# Designing a Minibinder for a Peptidyl-Prolyl Isomerase, One Mutation at a Time

The target is a peptidyl-prolyl cis-trans isomerase, an enzyme that helps proteins fold by speeding the rotation of peptide bonds that precede proline. The binder is a minibinder of 87 residues. The structures and binding effects described here are plausible, but all of them are computed and none has been measured.

Target sequence: MTSAILNTNMGNITIEFFDEQAPNTVANFIKLAKADFYNGVKFHRVIKGFMVQGGDPLTKDDAKINLWGTGGPGYSFADEIHKDNKNDIGTIAMANSGPNTNGSQFFINTASNNFLDGKHTVFGKVVSGMEVITKIENTPTGTSDRPLTPVVIESITFK

Starting binder sequence: MIDLSDLELDFEKEEDGSYIVRVKRKGEEEEYLVIFGPKELKIFLKGKLVKNLSTDFFSGWSEEEKEELMKKAAKQLVLNIIKEEEQ

Here is the predicted structure of the unmutated complex.
Amino acid sequence: MTSAILNTNMGNITIEFFDEQAPNTVANFIKLAKADFYNGVKFHRVIKGFMVQGGDPLTKDDAKINLWGTGGPGYSFADEIHKDNKNDIGTIAMANSGPNTNGSQFFINTASNNFLDGKHTVFGKVVSGMEVITKIENTPTGTSDRPLTPVVIESITFK
Amino acid sequence: MIDLSDLELDFEKEEDGSYIVRVKRKGEEEEYLVIFGPKELKIFLKGKLVKNLSTDFFSGWSEEEKEELMKKAAKQLVLNIIKEEEQ
């Protein structure tokens, strides 16, 4: 099991990946993280009682705020819906715009969202820092569920 | 504890393309009204908005897949609200 630490301005979150169940999804996330793709990326969509979403590189640029949520890595790849694909609280899953449109955007479930299990690849779980996720979840938001004070992934480190 | 089997639903597809799911606890009169619009879903209880999610989870799926997703989402989201209130 591969692990990563999301170092955010609100604290650190440790994710344990499901390498065997979602190998291409995990490999994509690690590749982007090691290329510093996520450095400076915001959690741009936060919905209390549902999930916190980030991973859009456009969110590094405040001038593009009207485009936040539309960005990705310039490619898409297939879903990896496995038998244990459960959007339980504390899991991390891929955002998408339909079947087989995974890019770089992801969300962390802050509630049981199992209606998503057939549609969103779950590729890991929070093993430390769930209290940081709760702080992010409770941050004040405005238009389009955007945090009023930016929540930023400063770096991703690997164990 | 309450689970999905304690809930029942009634699904309506409106002519304007919106969907309404009524969800209630078996044996109770209070029902949640879950309204699926193009870019958001809203959940009402006794006419009061209790949850609003902006969502694009439905784009890219067939109409049949959307309907199945909406039914599952409505039950699960209402269950989560009930559980939060009873804590």

The site poses a mixed chemical problem. Its greasy part is formed by the target's Ile47, Phe50, Phe115 and Leu116. Close by are charged residues, Arg45, Lys48, Lys119 and Asp145, and loops rich in small and polar residues, such as Ser112 and Gly98. A binder has to cover the greasy surface while giving the charges and exposed backbone suitable partners.

The starting design meets this site with a strand (Leu53, Ser54), a loop (Phe57, Trp61) and a helix running from Glu65 to Asn80. Each trial below changes the parent sequence, meaning the best design so far. Before reading each result, try to predict it.

## Trial 1: A73N

The mutation replaces a small helix residue, Ala73, with asparagine. With A73N in place, the target is predicted to be engaged far worse than by the parent sequence. Ala73 rests against the target's Phe115. The model gives no reliable placement for the variant, so the new contacts can't be read. A likely reason is that a polar side chain is a poorer neighbor for an aromatic ring than a small nonpolar one. The parent sequence is unchanged.

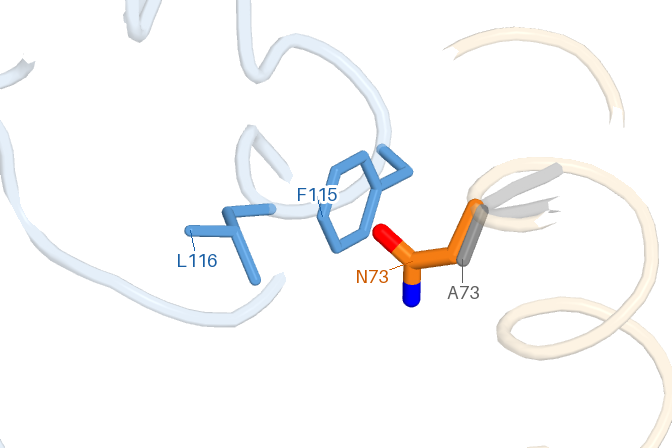
A73N beside the target's Phe115 and Leu116, with the old side chain in gray, the new one in orange and the target's residues in blue, the variant being laid onto the earlier pose. Throughout, dashed lines are the polar contacts of just the one model drawn; the text counts only contacts that most of the models share.

## Trial 2: N80M

The mutation is at the far end of the same helix, where Asn80 becomes methionine. Following N80M, the target will, by prediction, be bound far worse than by the parent sequence. The Asn80 side chain hydrogen-bonds to the backbone of the target's Ser112. The variant again has no dependable modelled pose. Methionine's side chain cannot form an equivalent hydrogen bond, which probably contributes to the drop. Asn80 stays.

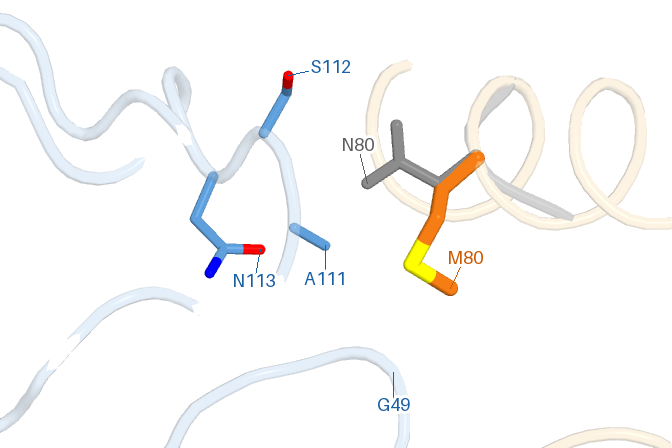
N80M near the target's Gly49, Ala111, Ser112 and Asn113, with the variant laid onto the earlier pose.

## Trial 3: L53M

The mutation is on the binder's strand, where Leu53 becomes methionine. For L53M, predicted binding to the target is far higher than for the parent sequence. Both side chains cover the target's Ile47 and Phe50, so the greasy contact is kept. Elsewhere, the backbone of Ser54 gains a hydrogen bond to the target's Asp145, while Glu65 loses its salt bridge with the target's Lys119. Methionine is long and flexible, which may suit this patch, but the contacts don't account for so large a gain. L53M is carried forward.

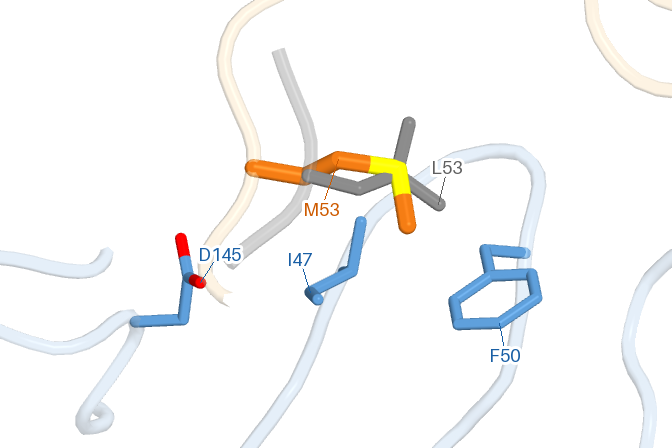
L53M with the target's Ile47, Phe50 and Asp145.

## Trial 4: K51L

The mutation is on the same strand, where Lys51 becomes leucine. With K51L in place, the target is predicted to be engaged worse than by the parent sequence. The Lys51 side chain hydrogen-bonds to the backbone of the target's Lys48. Leu51 only grazes Ile47 and Lys48, although the binder's Leu77 now touches the target's Phe115. The likely cost is the hydrogen bond, which leucine's side chain cannot make. Lys51 is kept.

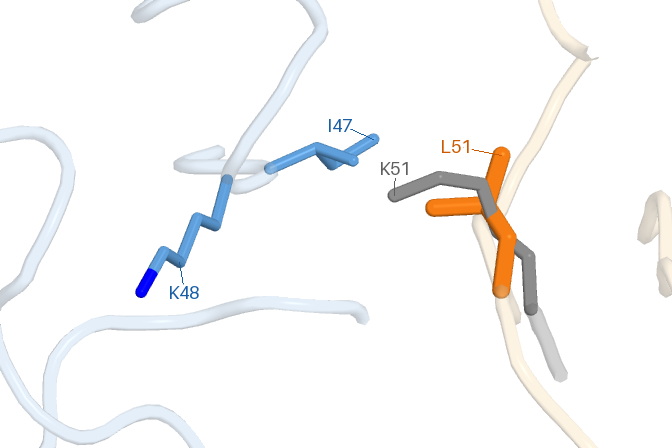
K51L with the target's Ile47 and Lys48.

## Trial 5: W61E

The mutation is in the loop before the helix, where Trp61 becomes glutamate. Following W61E, the target will, by prediction, be bound worse than by the parent sequence. Trp61 lies across the target's Gly98, Pro99 and Lys119. Glu61 forms a salt bridge with Lys119 but no longer covers Gly98 and Pro99. The new charge pairing seems not to repay the loss of a broad aromatic surface. Trp61 remains.

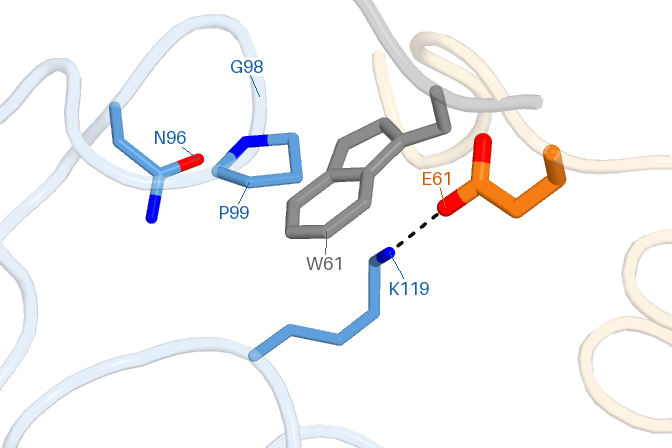
W61E with the target's Asn96, Gly98, Pro99 and Lys119.

## Trial 6: S54L

The mutation is on the strand beside Met53, where Ser54 becomes leucine. For S54L, predicted binding to the target is far lower than for the parent sequence. In the parent, Ser54 hydrogen-bonds to the target's Arg45 and Asp145 through both its backbone and its side chain. Leu54 keeps only the backbone bond to Arg45 and rests against Ser144 and Asp145. Glu65 regains its salt bridge with Lys119, but Leu69 loses contact with that lysine. A greasy side chain probably suits this polar, charged spot poorly. Ser54 stays.

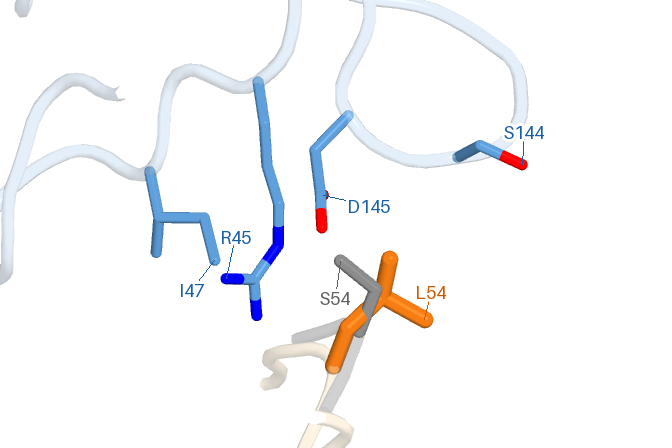
S54L with the target's Arg45, Ile47, Ser144 and Asp145.

## Trial 7: F57E

The mutation is in the loop after the strand, where Phe57 becomes glutamate. With F57E in place, the target is predicted to be engaged better than by the parent sequence. Phe57 sits against the target's Phe115. Glu57 instead forms a salt bridge with Arg45 and also lies against Phe50 and Leu116, while the neighboring Asp56 comes into contact with Arg45. Pairing a negative charge with the target's arginine is the likely benefit. F57E joins L53M in the parent sequence.

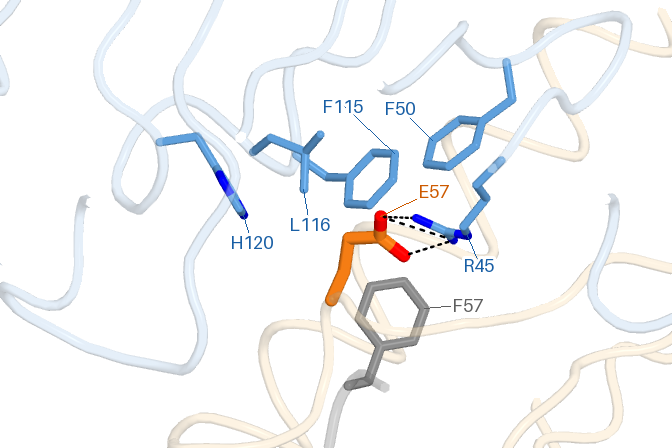
F57E with the target's Arg45, Phe50, Phe115, Leu116 and His120.

## Trial 8: S62E and L77I

Two mutations come together: S62E in the loop before the helix, and L77I on the helix. Following S62E and L77I, the target will, by prediction, be bound better than by the parent sequence. Position 62 has no lasting contact with the target before or after. Leu77 has a marginal touch on the target's Phe50, and Ile77 an equally marginal one on Phe115. The clearer change is at Glu65, which now contacts Lys119 and forms a salt bridge with it. Neither mutation is tested alone, so the gain can't be assigned to one of them. Both are carried forward.

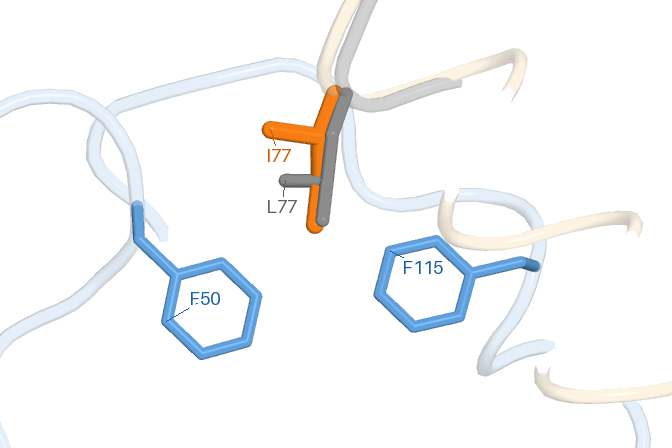
L77I, from the S62E and L77I pair, with the target's Phe50 and Phe115.

## Trial 9: L69I

The mutation is in the middle of the helix, where Leu69 becomes isoleucine. For L69I, predicted binding to the target is far lower than for the parent sequence. Leu69 touches both Phe115 and Lys119 of the target. Ile69 keeps Phe115 but loses Lys119, and Glu65 also stops resting against that lysine. The two side chains are equally greasy and differ in shape, so the fit around Lys119 may matter here, though the lost contacts look modest for so large a drop. Leu69 stays.

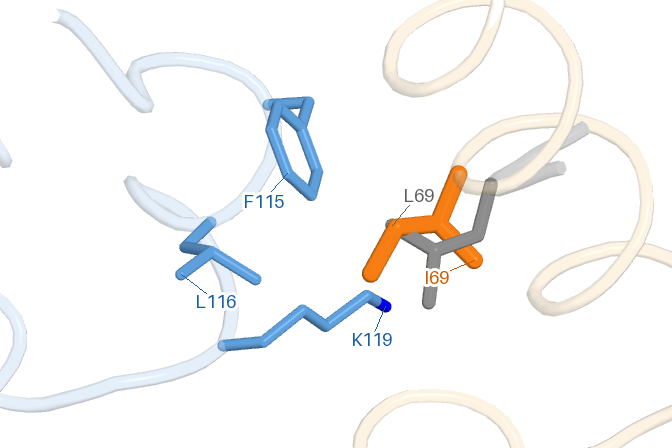
L69I with the target's Phe115, Leu116 and Lys119.

## Trial 10: S54R and D56S

Two mutations come together: S54R on the strand and D56S in the loop that follows. With S54R and D56S in place, the target is predicted to be engaged far worse than by the parent sequence. Arg54 forms a salt bridge with the target's Asp145 and touches Ser144, but it also sits close to Arg45, which carries the same charge. Asp56 has a salt bridge with Arg45, and Ser56 has only a hydrogen bond. Glu65 and Leu69 both lose their packing against Lys119. Adding a positive charge and removing a negative one beside an arginine is probably unfavorable, but the pair doesn't show which change costs more. Neither is kept.

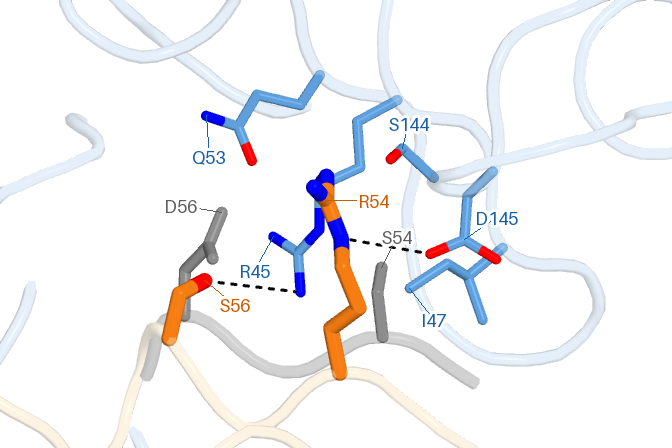
S54R and D56S with the target's Arg45, Ile47, Gln53, Ser144 and Asp145.

## Trial 11: S54G

The mutation takes Ser54 to glycine, removing the side chain. Following S54G, the target will, by prediction, be bound far worse than by the parent sequence. Only the backbone hydrogen bond to the target's Arg45 survives. The backbone bond to Asp145 and the side chain's bonds to both residues are gone, and Glu65 no longer packs against Lys119. The lost hydrogen bonds are the likely cause. Ser54 stays.

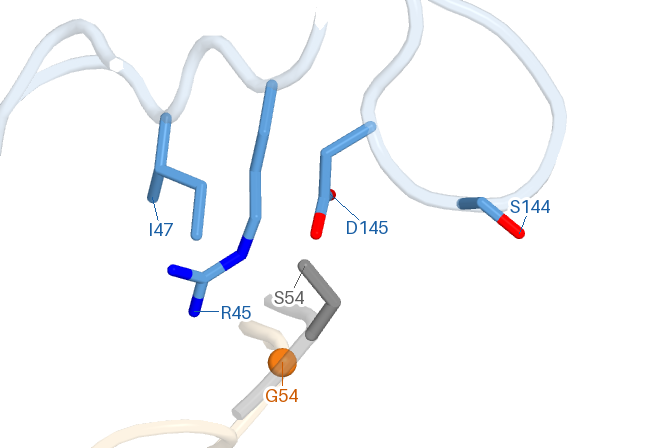
S54G with the target's Arg45, Ile47, Ser144 and Asp145.

## Trial 12: A73F

The mutation returns to the helix, where Ala73 becomes phenylalanine. For A73F, predicted binding to the target is far lower than for the parent sequence. Phe73 reaches both Phe50 and Phe115 of the target, where Ala73 touches only Phe115. Around it, however, Glu57 loses Leu116, Gln76 loses Ser112, and Asn80 trades its hydrogen bond to the backbone of Ser112 for one to the backbone of Gly49. The larger ring probably disturbs its neighbors more than its own contacts repay. Ala73 stays.

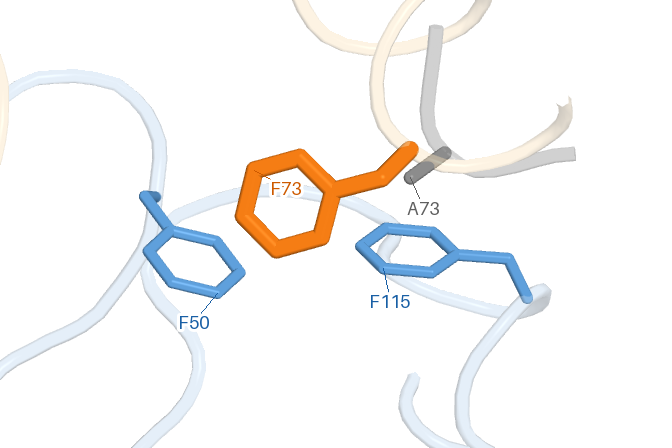
A73F with the target's Phe50 and Phe115.

## Trial 13: S54Y and L69T

Two mutations come together: S54Y on the strand and L69T on the helix. With S54Y and L69T in place, the target is predicted to be engaged far worse than by the parent sequence. The parent has Ser54 hydrogen-bonded to Arg45 and Asp145, and Leu69 against Phe115 and Lys119. The model can't place the variant reliably, so no replacement contacts can be described. Tyrosine is much bulkier than serine, and threonine is smaller and more polar than leucine; either change could hurt, and the pair doesn't separate them. Both are dropped.

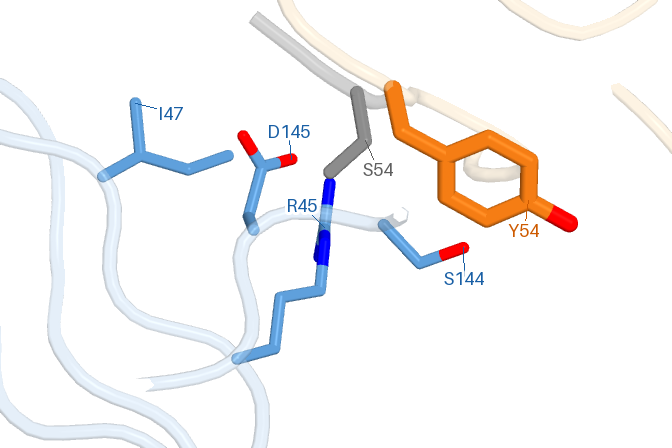
S54Y, from the S54Y and L69T pair, with the target's Arg45, Ile47, Ser144 and Asp145.

## Trial 14: W61N

The mutation takes Trp61, in the loop, to asparagine. Following W61N, the target will, by prediction, be bound far worse than by the parent sequence. Asn61 hydrogen-bonds to the target's Lys119, but the cover over Gly98 and Pro99 is gone. As with glutamate at this position, a polar contact with the lysine seems not to make up for the lost aromatic surface. Trp61 stays.

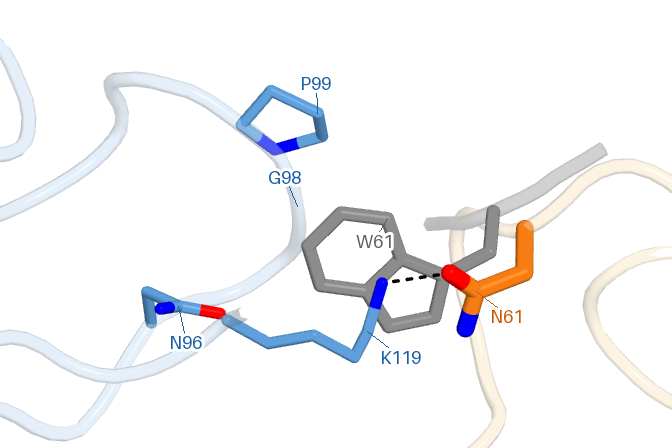
W61N with the target's Asn96, Gly98, Pro99 and Lys119.

## Trial 15: A73W

The mutation takes Ala73, on the helix, to tryptophan. For A73W, predicted binding to the target is far lower than for the parent sequence. Trp73 touches both Phe50 and Phe115 of the target. Meanwhile Asp56 loses its packing on Arg45, Glu57 loses Leu116, and Glu65 loses its packing on Lys119. As with phenylalanine, the added bulk probably costs more around it than it gains. Ala73 stays.

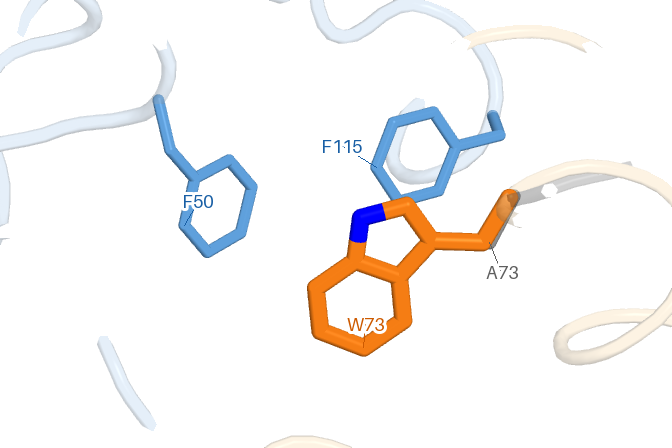
A73W with the target's Phe50 and Phe115.

## The Final Design

The overall best is the parent sequence from Trial 8, which carries L53M, F57E, S62E and L77I. It is predicted to bind far better than the starting design.

Final binder sequence: MIDLSDLELDFEKEEDGSYIVRVKRKGEEEEYLVIFGPKELKIFLKGKLVKNMSTDEFSGWEEEEKEELMKKAAKQIVLNIIKEEEQ

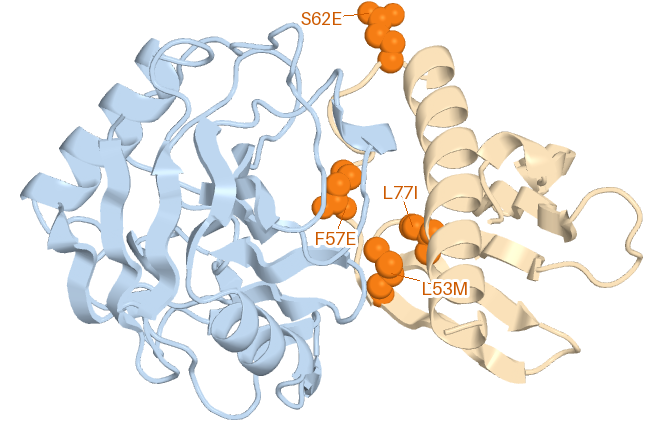
The whole complex, with the target in pale blue, the binder in pale orange and the side chains that differ from the start shown as orange spheres.

## What This Target Wants from a Binder

On the strand, the predictions favor methionine at position 53, against Ile47 and Phe50, and lysine at 51, bonded to the backbone of Lys48. Position 54 calls for a small side chain that can hydrogen-bond to Arg45 and Asp145. Leucine and glycine each fare far worse there, as do arginine and tyrosine, though those two were tried only alongside other mutations.

Around Arg45, negative charge is favored. Glutamate at 57 improves the prediction by itself, while the value of Asp56 is less certain because it was changed only together with Ser54. At 61, a broad aromatic side chain should cover Gly98 and Pro99; reaching Lys119 with a polar or charged group is not enough.

On the helix, position 73 needs to stay small and nonpolar, since asparagine, phenylalanine and tryptophan all fare far worse. Leucine is favored at 69, where even isoleucine is costly, and asparagine at 80, where it bonds to the backbone of Ser112. Glu65 is a sensible partner for Lys119, though it was never mutated. The benefit of S62E and L77I belongs to the pair.

The things to avoid are bulk at 73, greasy or missing side chains at 54, and extra positive charge near Arg45. A new contact is no guarantee of better predicted binding if its neighbors lose theirs.